Tuning a nanobody against ribonuclease P protein component 4

An exposed phenylalanine juts from a helix of ribonuclease P protein component 4, from the TACK group of archaea. It belongs to a hydrophobic patch rimmed by lysines and arginines, where a nanobody, the binder here, is modelled to dock. All structures and binding effects described are computed predictions, not laboratory measurements.

Target sequence: MRELARERIDILFNMAVKVYPHNKELARRYVFLAFKIAMRARIRIPRRWRWRYCKKCFSPMIPGVNALVRIKPKGESYIVIHCLDCGNIYRIPLKRRDRGR

Starting nanobody: EVQLQASGGGLVQAGGSLRLSCAASGSDYDIIYMAWYRQSPGKERELVAKSYLRDTDYADSVKGRFTISNDAAKNTVDLQMNSLKPEDTAVYYCNAYVAGFRGGKFYAKDVWGQGTQVTVSS

The two are predicted to dock like this:
Amino acid sequence: MRELARERIDILFNMAVKVYPHNKELARRYVFLAFKIAMRARIRIPRRWRWRYCKKCFSPMIPGVNALVRIKPKGESYIVIHCLDCGNIYRIPLKRRDRGR
Amino acid sequence: EVQLQASGGGLVQAGGSLRLSCAASGSDYDIIYMAWYRQSPGKERELVAKSYLRDTDYADSVKGRFTISNDAAKNTVDLQMNSLKPEDTAVYYCNAYVAGFRGGKFYAKDVWGQGTQVTVSS
Repeated sequence: MRELARERIDILFNMAVKVYPHNKELARRYVFLAFKIAMRARIRIPRRWRWRYCKKCFSPMIPGVNALVRIKPKGESYIVIHCLDCGNIYRIPLKRRDRGR
Repeated sequence: EVQLQASGGGLVQAGGSLRLSCAASGSDYDIIYMAWYRQSPGKERELVAKSYLRDTDYADSVKGRFTISNDAAKNTVDLQMNSLKPEDTAVYYCNAYVAGFRGGKFYAKDVWGQGTQVTVSS
């Protein structure tokens, strides 16, 4: 069950990325369906897709198209992803800064 | 329409524990995630903890002391608060981010509970 769910999720994300330039709402539906499959199967979104969609608007996040990606090199090392479809911003630690005691 | 009911607040001495519970009911929308926020007088509402699929996220000020857990079968999210401090005193709000499609169009919104007072005496 979980392996089949992961396969279906991969298919839907690939379809979402492919269709996005032609139909943004359909792309969002594919991503949303992938999320529902993960929820029903009680799994996380596979790692290869984890930061490839917006958790707020469910658009696929495609760098250079509808997402700005920047690496913050000074101080704390983060990847910053800005979803241009809804404006939400994601900050992803590159190291174990979130694990401080 | 999704409705949230929060419970479990109250008065407790510093070092004590409380467990907040939030139950979601109603609606054809899917619940995407559930979260707890808190607000002290004169301050902005802040995220305390969020549960998304099997991932959890916590404010730095509560890490190691608070635990969020959900029961998808019951549409509930609980916040176990241990080692409480006076600075944890606030109104605690349950939040759900809900989404779905109607007529082929995507809709999403935040839903809020009415809040429950938590008071930690020194």

Residues are numbered sequentially along each chain, not by an antibody scheme. Every replacement is in the binder, and each mutant is made from and compared with the parent sequence, meaning the best design so far.

Problem: Consider L53D in CDR2, where Leu53 rests on the target's Phe35, Ala38 and Met39. Does it raise, lower or preserve predicted binding?

Solution: It lowers it. Asp53 loses those contacts and forms a salt bridge with target Lys18, which apparently cannot make up for uncovering a hydrophobic surface.

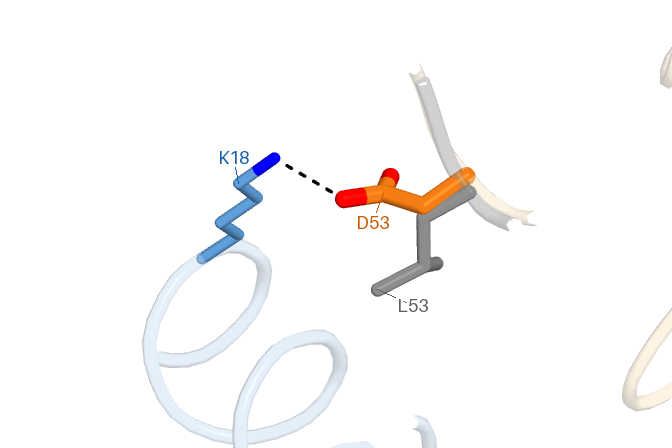
L53D with target Lys18, the parent overlaid on the mutant's pose, showing the old side chain in gray, the new in orange and target residues in blue. Each close-up shows one of several predicted models, with close polar atoms joined by dashes; the discussion ignores those that don't recur across predictions.

Problem: Asp30 in CDR1 touches target Phe32 and forms a salt bridge with target Lys36. For D30I, which way does predicted binding move, if at all?

Solution: Sharply downward. The mutant has no reliable docked position, suggesting that the charge pair helps locate CDR1.

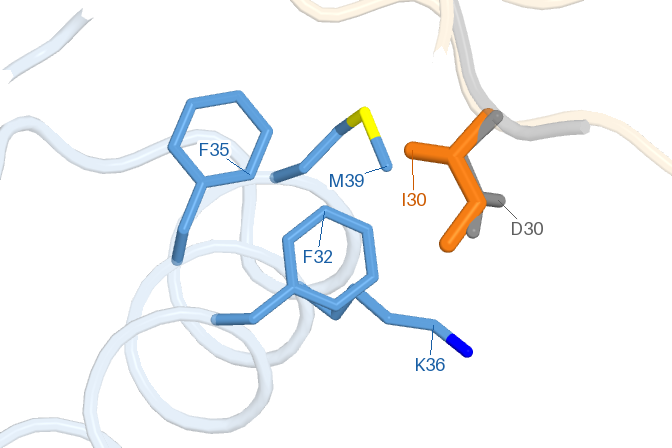
D30I laid onto the parent's pose, with target Phe32, Phe35, Lys36 and Met39.

Problem: Arg54 in CDR2 lies along the target's Arg42, Ile43 and Arg44, making a backbone hydrogen bond with the last. Does R54V retain, exceed or fall short of the parent sequence's predicted binding?

Solution: It falls short. The binder shifts, and Val54 meets target Lys18 instead. Arginine's long side chain probably fits this target loop well enough to outweigh the nearby positive charge.

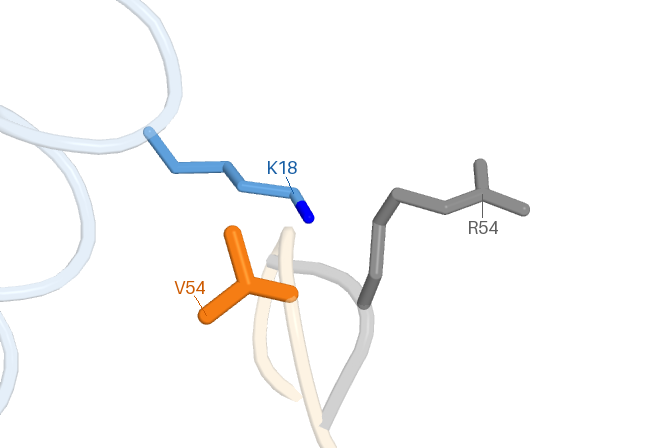
R54V with target Lys18, the parent overlaid on the mutant's pose.

Problem: Consider M34A in CDR1, where Met34 has no lasting target contact. Does it raise, lower or preserve predicted binding?

Solution: It raises it, and M34A joins the parent sequence. Ala34 also stays off the target, but binder Asp30 and Ala72 now reach target Met39, and binder Leu53 reaches target Ile45. The smaller residue may let neighbouring loops settle closer.

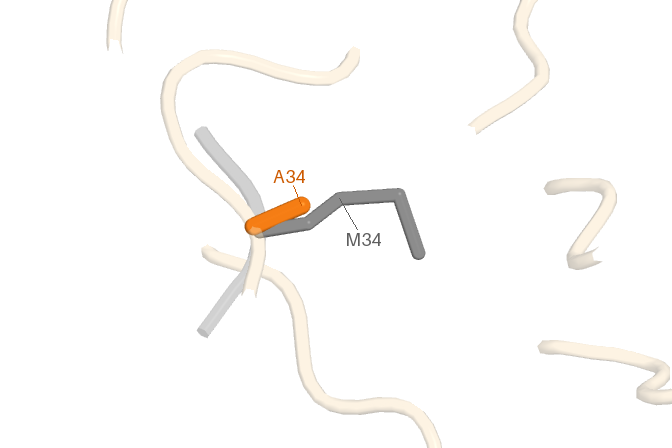
M34A, with no target residue near enough to draw.

Problem: Ile32 in CDR1 nestles among the target's Phe32, Phe35 and Phe58. For I32R, what is the direction of any change in modelled binding?

Solution: Steeply downward, and no dependable pose emerges. A long, charged side chain is probably hard to bury among three aromatic rings, especially with lysines nearby.

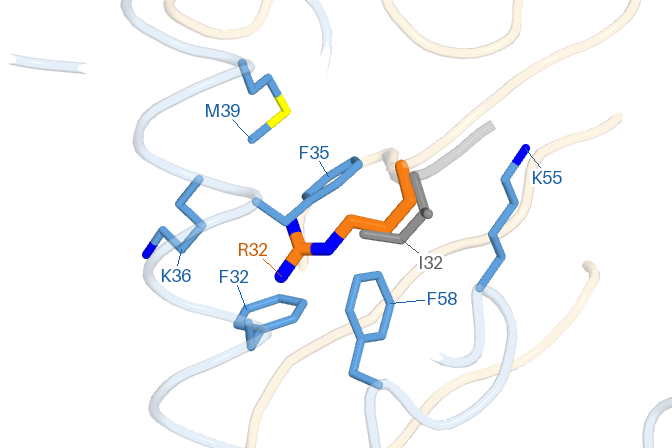
I32R laid onto the parent's pose, with target Phe32, Phe35, Lys36, Met39, Lys55 and Phe58.

Problem: Asp55 in CDR2 forms a salt bridge with target Arg44. Does D55S match, exceed or fall short of the parent sequence's computed binding?

Solution: It falls far short. Ser55 holds no steady contact, binder Leu53 loses target Ile45, and binder Arg54 loses its backbone hydrogen bond to target Arg44. The salt bridge seems to secure this whole stretch of CDR2.

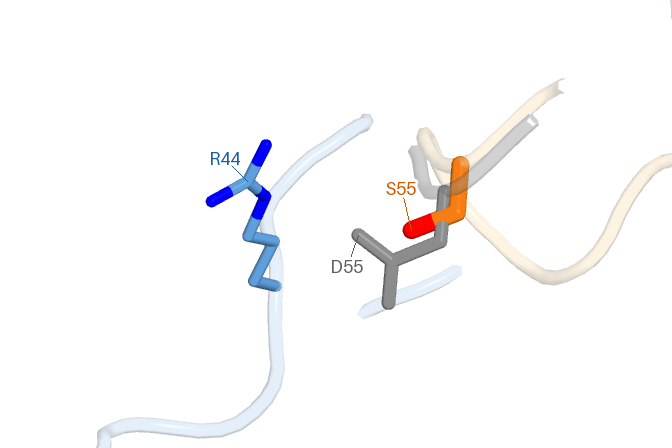
D55S with target Arg44.

Problem: Consider A99G in CDR3, where Ala99 sits against target Phe32. Is binding expected to rise, fall or hold?

Solution: It is expected to rise, and A99G is carried forward. Gly99 only grazes that ring, while binder Phe106 gives up target Arg28 and recovers a backbone hydrogen bond to target Glu25 seen in the starting design. Removing the methyl group may let CDR3 seat more comfortably.

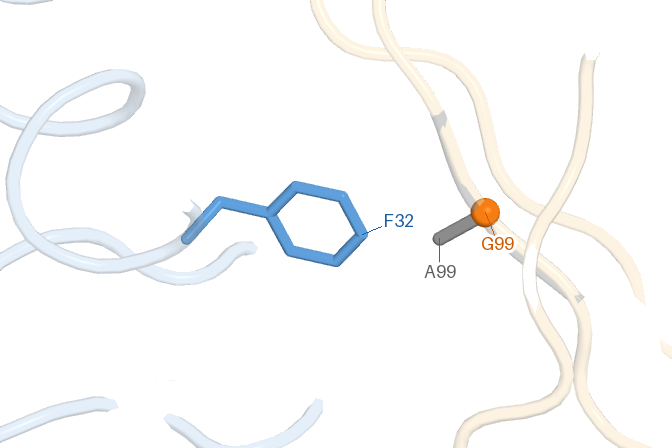
A99G with target Phe32.

Problem: G99F puts an aromatic ring where that glycine brushes target Phe32. Which way, if any, does predicted binding go?

Solution: Far downward. No convincing complex forms in the model. With glycine favored over alanine, the likely explanation is that a ring has no room here.

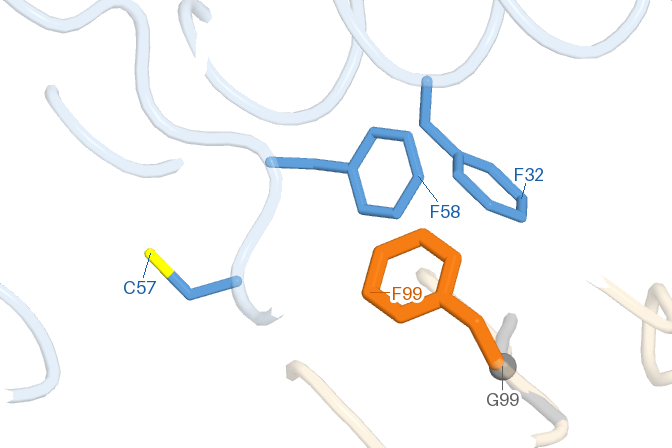
G99F laid onto the parent's pose, with target Phe32, Cys57 and Phe58.

Problem: Tyr97 in CDR3 leans on target Lys56 and hydrogen-bonds to its backbone. Does Y97E retain, exceed or fall short of the parent sequence's modelled binding?

Solution: It falls short. Glu97 forms a salt bridge with that lysine, and binder Ala72 picks up target Arg40. An exposed charge pair is probably worth less than tyrosine's combination of packing and hydrogen bonding.

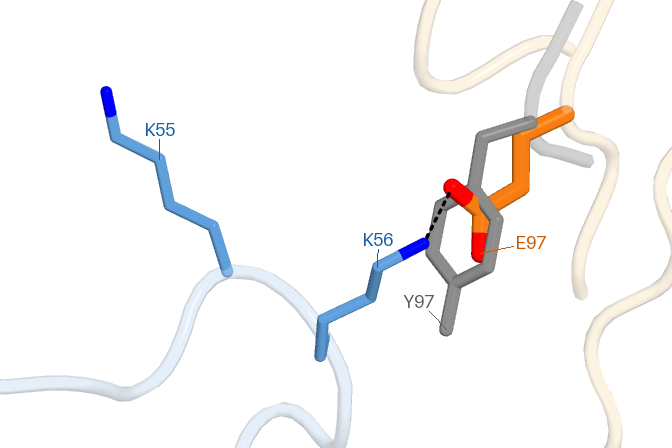
Y97E with target Lys55 and Lys56.

Problem: Consider A108G in CDR3, where Ala108 just skims target Lys56. Does it raise, lower or preserve computed binding?

Solution: It raises it, so A108G enters the parent sequence. Gly108 has no persistent target contact, and the contacts do not explain the gain.

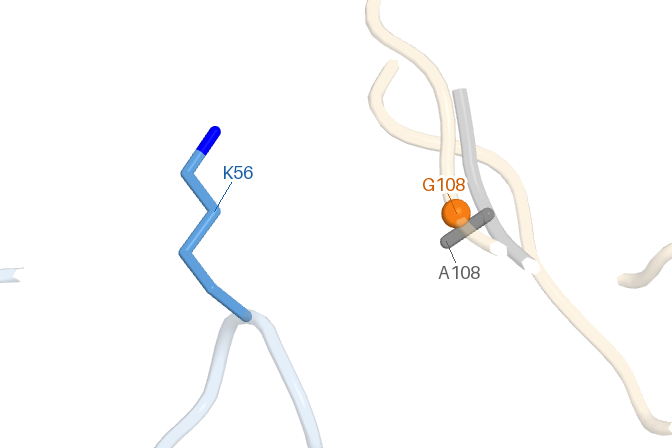
A108G with target Lys56.

Problem: Lys109 in CDR3 has no regular partner on the target. For K109A, what is the direction of any predicted change in binding?

Solution: There is no clear change, and the replacement is not kept. Ala109 is equally unengaged, so this charge seems to matter little.

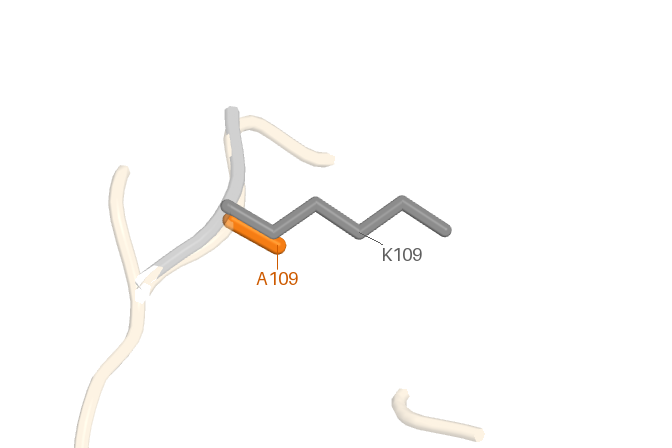
K109A, with no target residue close enough to show.

Problem: Leu53 in CDR2 now covers the target's Phe35, Ala38, Met39 and Ile45. Does L53E equal, exceed or fall short of the parent sequence's predicted binding?

Solution: It falls short. Glu53 touches target Ile45 and hydrogen-bonds to its backbone and to target Tyr53, but the other three contacts vanish, as does binder Arg54's backbone bond to target Arg44. As with aspartate, polar contacts appear a poor exchange for leucine's hydrophobic fit.

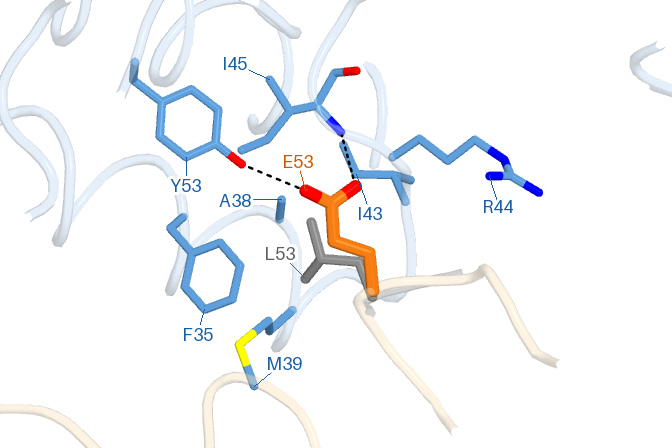
L53E with target Phe35, Ala38, Met39, Ile43, Arg44, Ile45 and Tyr53.

Problem: Consider G103S in CDR3, where Gly103 makes no sustained target contact. Does it raise, lower or preserve modelled binding?

Solution: It preserves it, and the parent sequence stands. Ser103 finds no partner either, and the loop seems to tolerate a small side chain here.

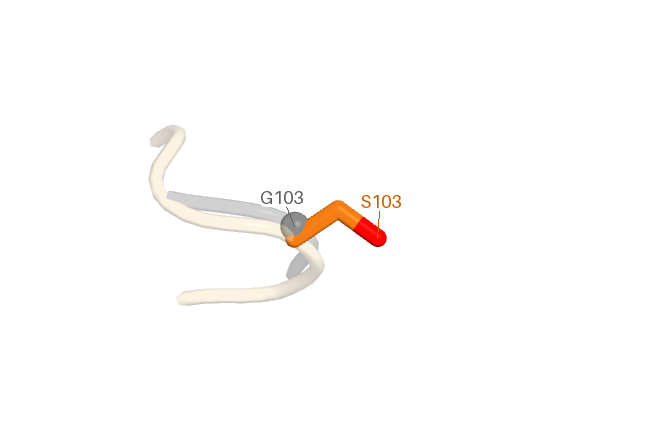
G103S, with no target residue within drawing range.

Problem: Asp28 in CDR1 does not steadily engage the target. For D28S, which way does computed binding move, if at all?

Solution: It stays about level, so Asp28 remains. Serine also lacks a contact, suggesting that an unpaired negative charge adds little even near a basic site.

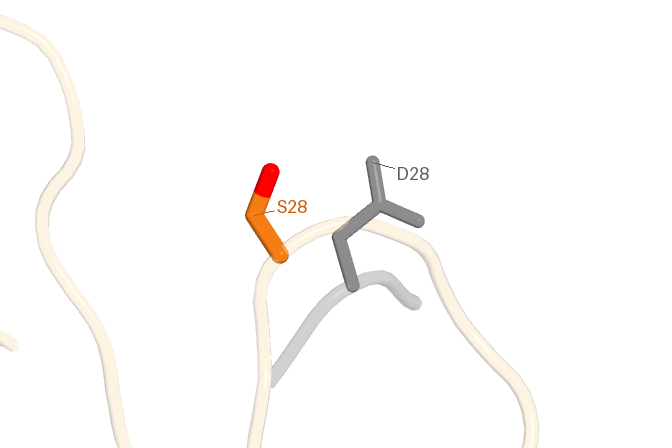
D28S, with no target residue near enough to appear.

Problem: Thr56 in CDR2 has no stable target contact. Does T56E retain, exceed or fall short of the parent sequence's expected binding?

Solution: It retains it and is not adopted. Glu56 forms no lasting salt bridge, which probably explains why the extra charge brings nothing.

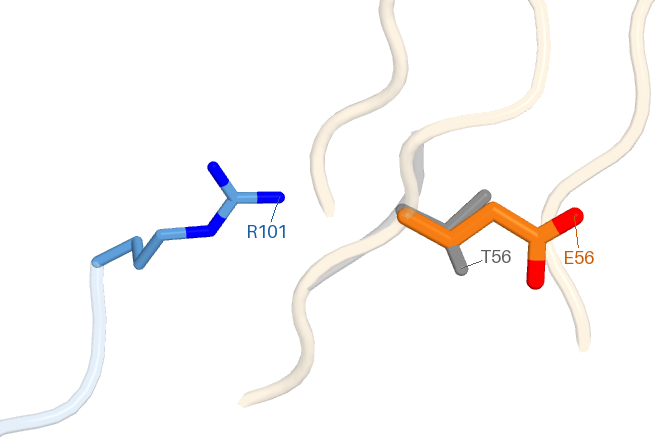
T56E with target Arg101.

Problem: Consider I32V, which trims the CDR1 isoleucine lying among target Phe32, Phe35 and Phe58. Does it raise, lower or preserve predicted binding?

Solution: It roughly preserves it, and isoleucine stays. Val32 loses target Phe32 but keeps the other two rings. Unlike arginine, valine offers the branched, nonpolar surface this cluster appears to need.

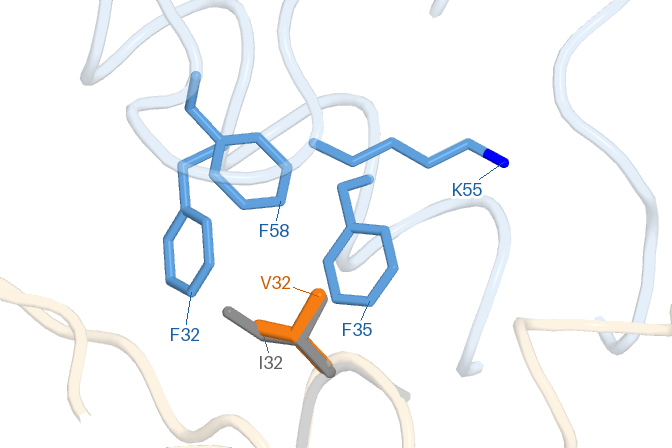
I32V with target Phe32, Phe35, Lys55 and Phe58.

Problem: Y97N replaces the CDR3 tyrosine that holds target Lys56 through packing and a hydrogen bond to its backbone. What is the direction of any change in modelled binding?

Solution: Strongly downward. Asn97 keeps neither interaction. It is probably too short to stand in for tyrosine, and it lacks the charge that lets glutamate partly compensate.

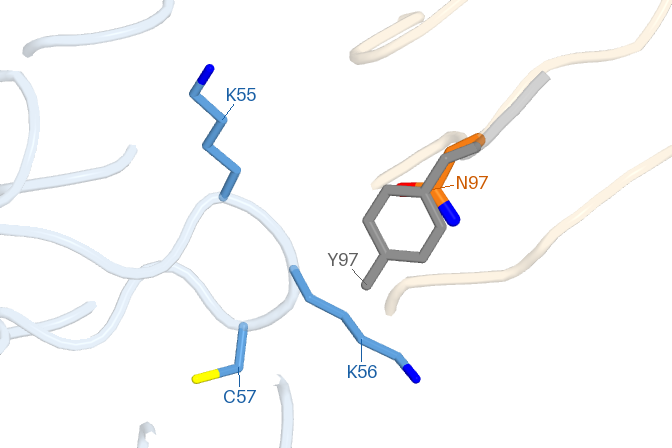
Y97N with target Lys55, Lys56 and Cys57.

Problem: Asp57 in CDR2 makes no consistent target contact. Does D57M retain, exceed or fall short of the parent sequence's predicted binding?

Solution: It retains it, leaving the parent sequence unchanged. Met57 gains no steady contact, so this position seems to lie outside the working interface.

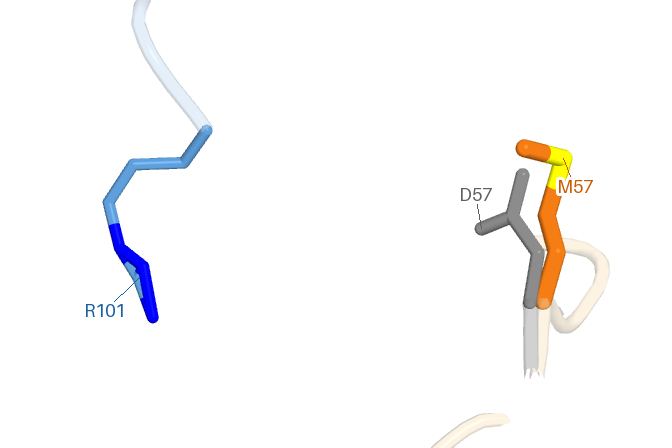
D57M with target Arg101.

The best design overall is M34A/A99G/A108G. It is predicted to bind far better than the starting nanobody, and its interface is modelled with confidence.

Final sequence: EVQLQASGGGLVQAGGSLRLSCAASGSDYDIIYAAWYRQSPGKERELVAKSYLRDTDYADSVKGRFTISNDAAKNTVDLQMNSLKPEDTAVYYCNAYVGGFRGGKFYGKDVWGQGTQVTVSS

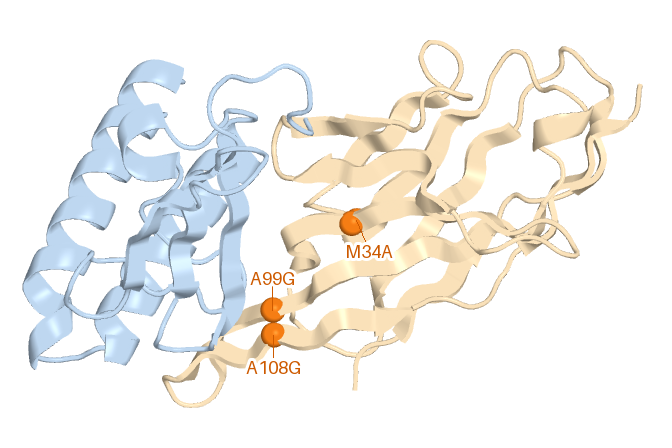
The final complex, with the target in pale blue, the binder in pale orange and the M34A/A99G/A108G positions as orange spheres.

Against this target, the predictions favor hydrophobic side chains at the centre of the site. Binder position 32 suits isoleucine or valine against the phenylalanine cluster, and position 53 suits leucine against target Phe35, Ala38, Met39 and Ile45. The binder's Tyr52, Phe101 and Phe106 add aromatic contacts, though no mutant tests them.

Around the basic rim, they favor specific pairings: binder Asp30 with target Lys36, binder Arg54 and Asp55 with the target loop around Arg44, and binder Tyr97 with target Lys56, which the binder's untested Tyr33 and Asp110 also engage. Small residues do best at binder positions 34, 99 and 108, perhaps by letting the loops settle. Changing charges that have no partner makes little predicted difference. The things to avoid are charge at binder positions 32 and 53, bulk at 99, and the loss of the paired aspartates, Arg54 or Tyr97.